# Designing a minibinder against complement component 1 Q subcomponent-binding protein

The target was the mitochondrial complement component 1 Q subcomponent-binding protein from Myida.

Target sequence: MSSSMLMTLRRNDQMCRVHRIEHTAKVHTELDAKLSEFIKDELSKEKESGGELKANGVEGWKVETDGTGVILTKSFKDESIKVEFDVNDTVDQYPEGLYDDPQQAEAESPALVSKPPFEVEIKKKSGRTLTFMCEFREQEMEGQPEEEEGVEDQFDIVEMRVDQPSDGVTKENFYSHSTSFMEGELYDMLMDMLDERGIDNKFINNLVNFASAHQHQLYITFLNKVHSFVKEK

Starting binder: MSQEEREELLDRLEEIIREMLEAMKMSPEDEEREIERLLKEYEEIEELLEENFPYRPVKQSKIRRAFRRLLKKIEEKREQ

Predicted complex (target, then binder):
């Protein structure tokens, strides 16, 4: 056992004794007050970072939100195009090297980038619907050309399905086809189909910006609720 | 040709794309030489894949899409 470990145990024992006798209720109240103050400071930092400025919309699309759920719609000729996602499905992404400088980590909150999986639905006038399940390309490869605009697609089609008005609500009508073994020329044409309908690089960048801003707003709302809870006696 | 050998060739195509992007940061003379060398290798590998495999996997489609964007990026740079 190292000397460092023994010193830690001694310190904790002394603190427990003091708080148990005279300050137990005050320490409990003081911890609530510290938490309340910490949340207020966190809220101030998040507002200064301008989180509310980015939730205004996605150019060329009608945006509807319901809590964590987001639906974007537009028309393309006689088709209705819908993009749908939930920010709760996002995997948090912190910039590489955020913790390389402890002073910088202390001064700034990490920026969250929201890249949720999303569905694209193309609906014809007949009610026939083609749906693509899409995921952002997130690789563990350390990005050597980090700031340059990449040449790779920003998302993959991972599954697709077709729905028709004549189909019943049965399990066989829920077939989704994986693209894992799809013929590559077909995959290329499906990607081009999405691009033509507005699912292009500009849209993807705007989608990420909107999703990130929306998630940030939900976080601010969450912090306000926790703050209210802690302040309640 | 085995499926493992196909995968190795596809990996090399991806590496060539990354090397071409890096070459665009070189001096104009070095860039032109390196891009020409890499393009030749890329075309040779694509031809080999086409001769040995009648079906293209989705991974190859993704590589071809990236390559098309890269060529467009190179052409736009040359017009500046």

All structures and effects on binding described here were computed, not measured.

## Trial 1: A66S

A66S performed on par with the starting design, our initial reference, and was not kept. Serine preserved this helix 3 position's contacts with target V151 and E152 and added a hydrogen bond to the V151 backbone. That bond may only have repaid the cost of desolvating a hydroxyl.

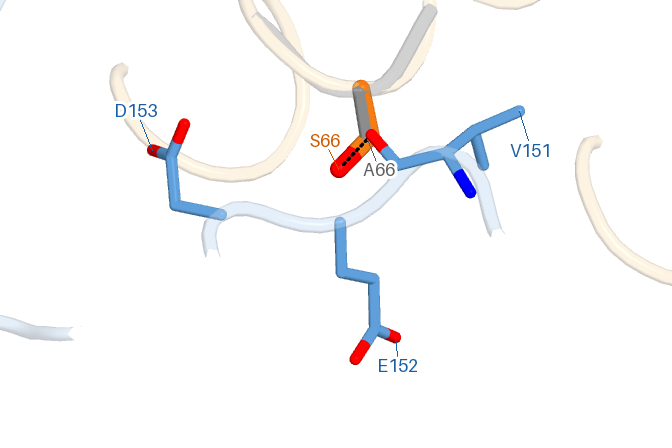
A66S beside target V151, E152 and D153, with the old side chain gray, the new one orange and target residues blue. Here and below, any dashes link polar atoms that lie close in one sampled model; the description keeps to bonds found in a majority of the models.

## Trial 2: K73R

With K73R, also in helix 3, the prediction hardly moved. Lysine had hydrogen-bonded to the backbone of target E149; arginine did likewise, lay against that residue and reached the G150 backbone too. The extra contacts brought no evident advantage, so lysine stayed.

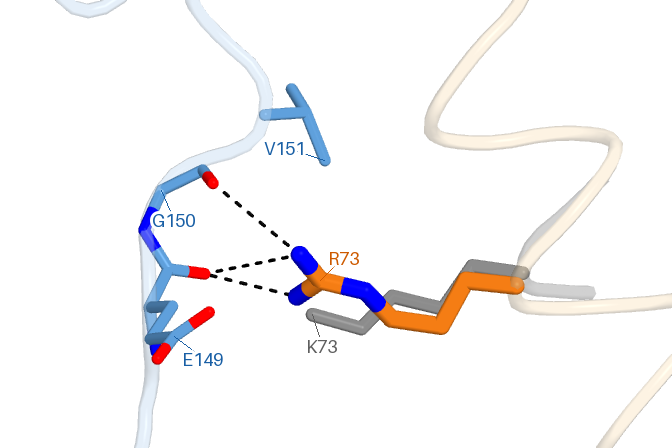
K73R with target E149, G150 and V151.

## Trial 3: K62R

K62R matched the reference in silico and was set aside. Both side chains formed a salt bridge from helix 3 to target D156, close to the like charge of R137. Arginine gave up the contact with target Y187, suggesting that charge mattered more here than packing.

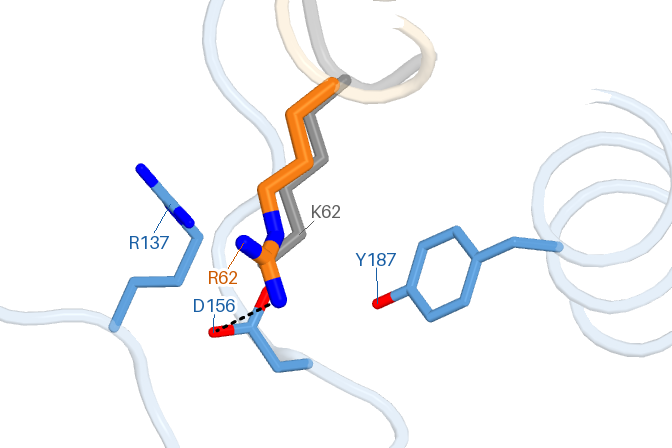
K62R among target R137, D156 and Y187.

## Trial 4: L70M

The computed result for L70M was also a draw, leaving leucine in place. Either residue rested against target V151 from helix 3, so a flexible hydrophobic chain of similar size appeared to serve equally well.

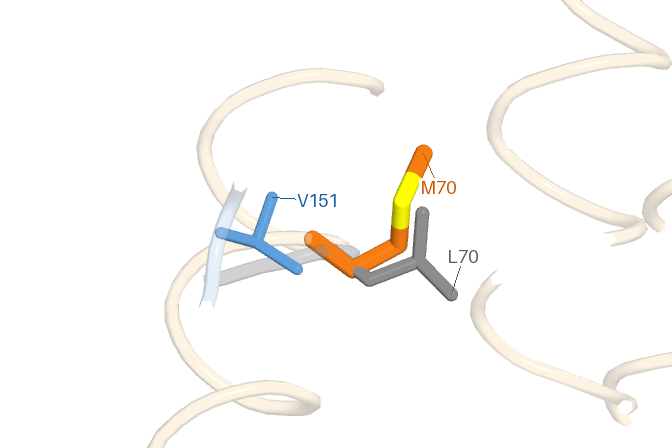
L70M next to target V151.

## Trial 5: R56M

R56M outperformed the reference in silico and was carried forward. This binder loop position kept its main-chain hydrogen bond to target G184, but exchanged a salt bridge with E185 for packing against G184 and E185. Binder K62 also no longer sat close to target R137. A snug nonpolar contact was perhaps worth more than an ion pair competing with water.

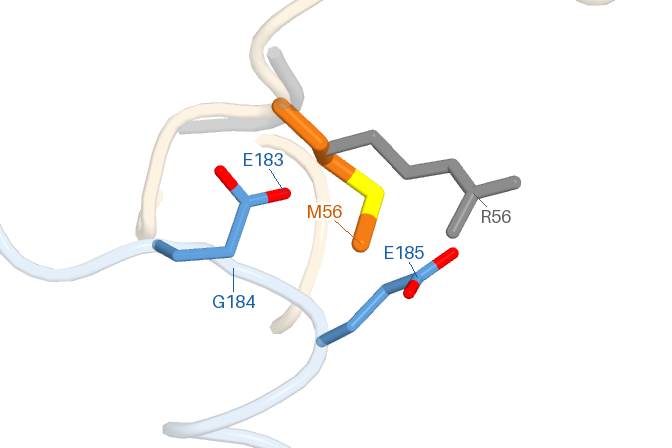
R56M alongside target E183, G184 and E185.

## Trial 6: R69F

R69F underperformed the new reference in silico and was dropped. From helix 3, arginine had hydrogen-bonded to the target's V151 backbone and formed a salt bridge with D153. Phenylalanine lay across V151, E152 and D153 but could make neither polar interaction, probably a poor trade on so acidic a loop.

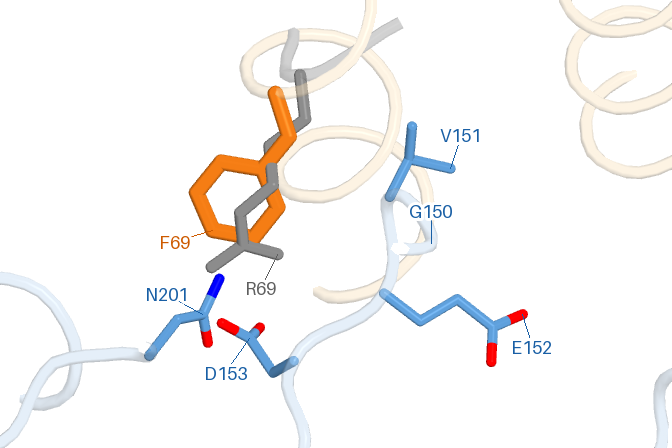
R69F with target G150, V151, E152, D153 and N201.

## Trial 7: A66R

In silico, A66R underperformed too, and alanine remained. Arginine gained a salt bridge to target E152, but lost the V151 contact and approached the positive R137. Meanwhile, binder R69 shifted its hydrogen bond from the backbone of target V151 to that of E152. Since serine had been tolerated, the site seemed to prefer a small residue.

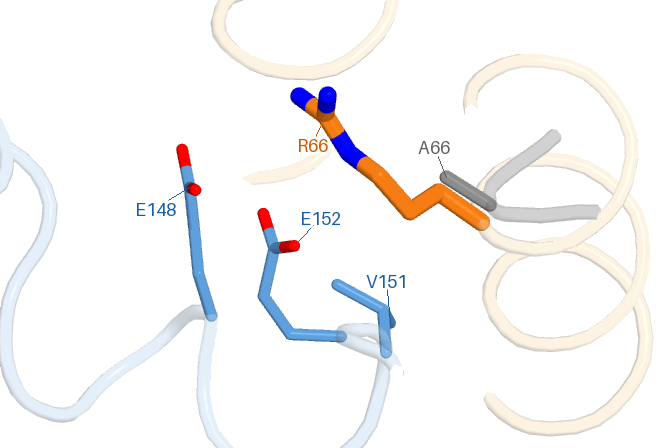
A66R near target E148, V151 and E152.

## Trial 8: S61A

S61A outperformed the reference in silico and joined R56M. Serine had hydrogen-bonded to the backbone of target G184, whereas alanine simply sat against that glycine. Alanine's stronger helix propensity and lower desolvation cost may have outweighed the lost bond at this helix 3 position.

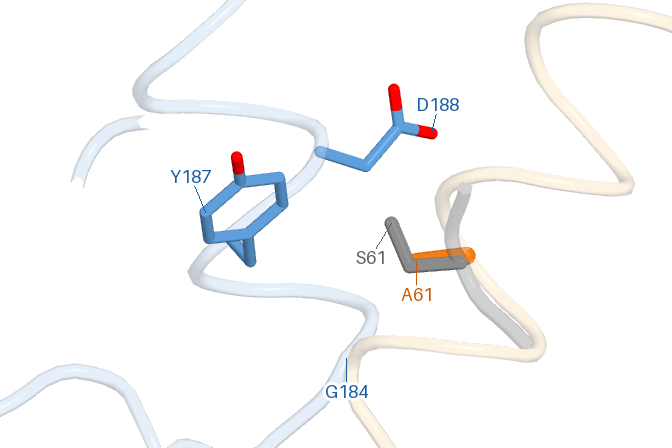
S61A facing target G184, Y187 and D188.

## Trial 9: L21E + R65Q + A66D + K73Y

This combination underperformed by a wide margin in silico and was discarded. The binder could not be placed reliably, so its new contacts were unknown. In the reference, L21 in helix 1 and A66 had both touched target V151, and K73 had bonded to the E149 backbone. Binder R65 had formed salt bridges from helix 3 to target D153, D188 and D192. Removing positive charge and adding carboxylates plausibly repelled this acidic surface, though no individual swap could be blamed.

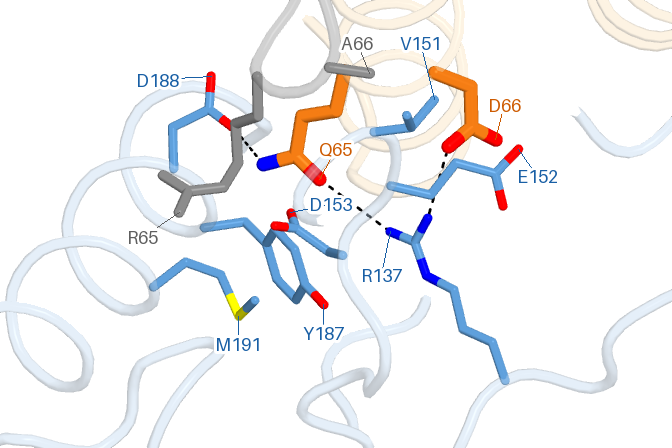
R65Q and A66D with target R137, V151, E152, D153, Y187, D188 and M191.

## Trial 10: R68Q

On its own, R68Q underperformed in silico, so arginine was retained. Its salt bridge from helix 3 to target D188 disappeared, and glutamine found no lasting partner. The ion pair evidently contributed, even though binder R65 engaged the same aspartate.

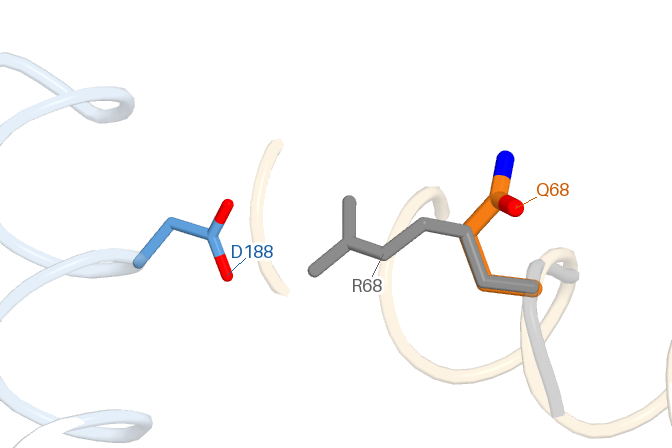
R68Q opposite target D188.

## Trial 11: L21K + A61S + K62R + L70F

Together, these swaps heavily underperformed the reference in silico, and none was kept. Lysine at 21 only grazed target V151 and E152, where leucine had nestled against V151; phenylalanine at 70 still reached that valine. Serine restored the G184 hydrogen bond, undoing an earlier favorable swap. Arginine at 62 kept the bridge to target D156 but lost Y187 and neared R137. K62R alone had been neutral, which cast suspicion on the others without separating them.

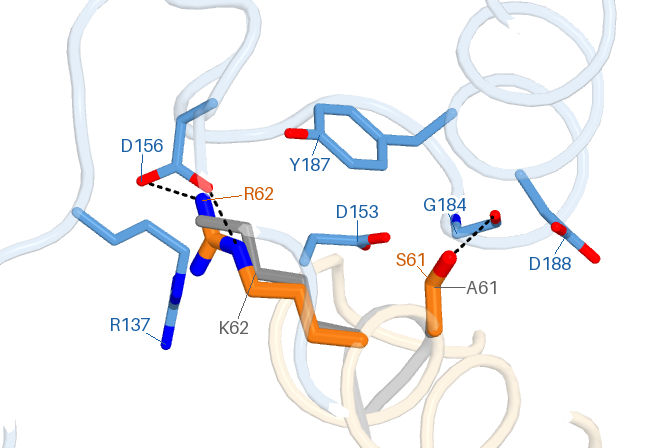
K62R and A61S with target R137, D153, D156, G184, Y187 and D188.

## Trial 12: Q60E

Q60E made no appreciable difference in silico, and the reference stood. Neither residue at this helix 3 position made lasting contact with the target, which probably explained why the added negative charge was tolerated.

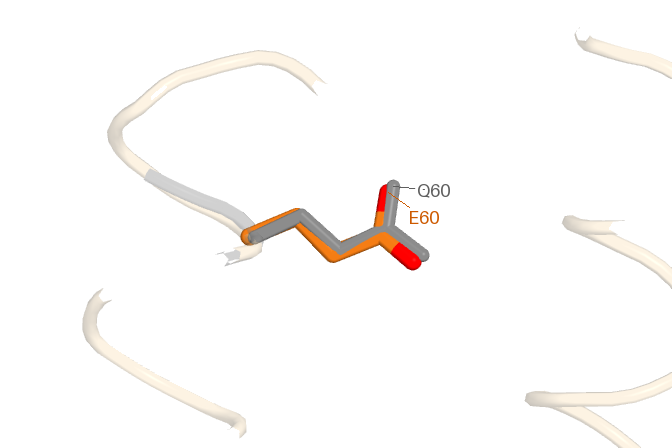
Q60E, with no target residue near enough to be drawn.

## Trial 13: L21F + P57H + R68M + L70F

The prediction for this set was poor: it underperformed badly and was not retained. Phenylalanine at 21 touched target E148 as well as V151, while the one at 70 merely brushed V151. Histidine in the binder loop skimmed target G184, as proline had. Methionine at 68 forfeited the D188 salt bridge, a likely contributor given R68Q.

The effects also spread. Binder M56 lost contact with target E185, R69 lost its packing against D153, and K73 traded its E149 backbone bond for contact with V151.

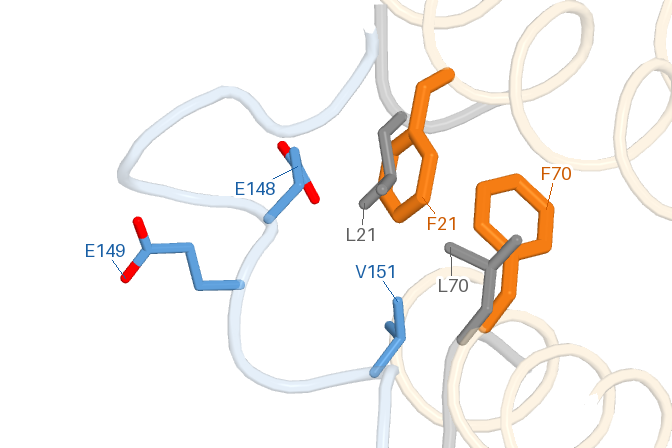
L21F and L70F around target E148, E149 and V151.

## Trial 14: E14Q + R18S + Y55R + V58I

This group outperformed the reference in silico and replaced it. In helix 1, where glutamate had lacked a steady partner, Q14 hydrogen-bonded to target E140 and touched M141. Position 18 moved from contacting M141 to lying against E142 and bonding to its backbone. Binder I17 now met target M141, and L21 gained G143 and Q144.

In the binder loop, arginine at 55 rested on target E183 as tyrosine had. In helix 3, isoleucine at 58 added target T179 to valine's contacts with M182 and Y187. Closer engagement of helix 1 and fuller hydrophobic packing could both have helped, but the credit could not be divided.

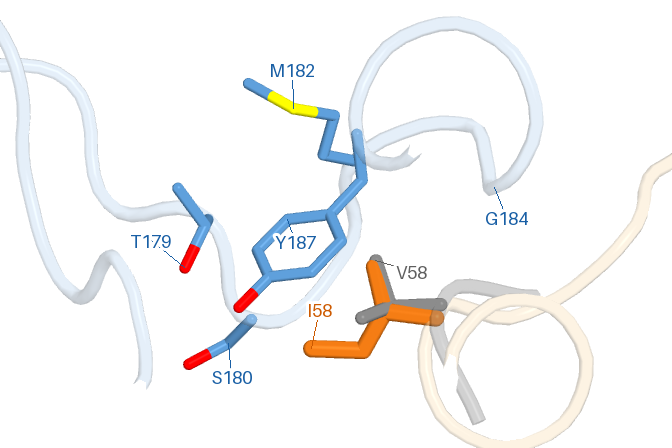
V58I with target T179, S180, M182, G184 and Y187.

## Trial 15: L21F + K62S + R69V + L70F

These swaps markedly underperformed in silico, leaving the reference unchanged. Serine at 62 lost the salt bridge to target D156 and the contact with Y187. Valine at 69 still touched target V151 but lost the backbone bond and the D153 bridge, echoing R69F. Phenylalanine at 21 exchanged target G143 and Q144 for E147 and E148, while that at 70 let go of V151. Binder Q14 and I17 also lost their hold on the target. Missing ion pairs and bulky rings were both plausible causes.

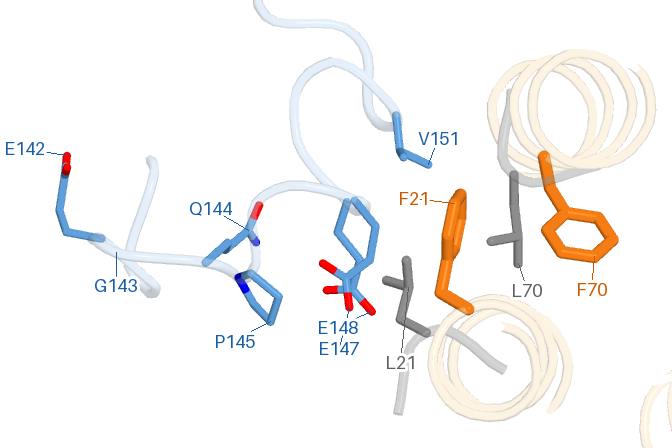
L21F and L70F with target E142, G143, Q144, P145, E147, E148 and V151.

## The final design: E14Q + R18S + Y55R + R56M + V58I + S61A

The best design came from trial 14. It far outperformed the starting binder in silico, with a confidently predicted interface.

Final binder: MSQEEREELLDRLQEIISEMLEAMKMSPEDEEREIERLLKEYEEIEELLEENFPRMPIKQAKIRRAFRRLLKKIEEKREQ

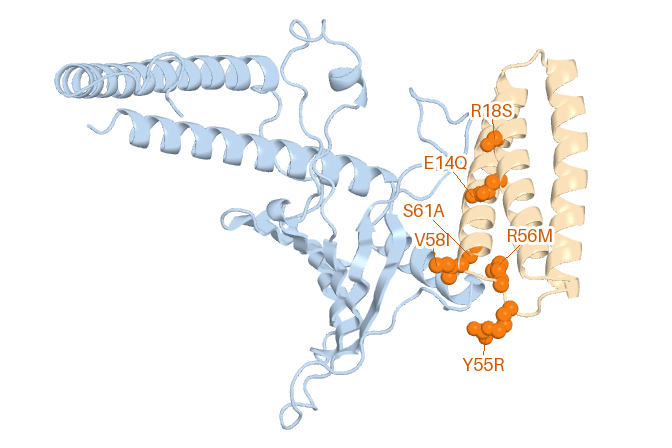
The final complex, with the target pale blue, the binder pale orange and side chains that differ from the start as orange spheres.

## What this target wanted from a binder

The predictions favored positive side chains along helix 3, facing the target's aspartates: lysine or arginine at 62 for D156, R68 for D188, and R69 for D153 and the V151 backbone. Binder R65 bridged D153, D188 and D192, although it was never changed alone. Lysine or arginine at 73 served the target's E149 backbone.

Around these charges, the models preferred close packing: methionine at 56 and alanine at 61 against target G184, and alanine or serine at 66 against V151. That valine was also covered by binder L21 and by leucine or methionine at 70. Isoleucine at 58 over target M182 and Y187, R55 on E183, and Q14 and S18 along the E140–E142 loop were supported only as a group.

The predictions argued against removing the arginines at 68 or 69, or putting one at 66. Every design that replaced L21 or carried L70F fared much worse, though always alongside other swaps. Extra hydrogen bonds or salt bridges did not by themselves improve predicted binding; the side chain also had to suit its site.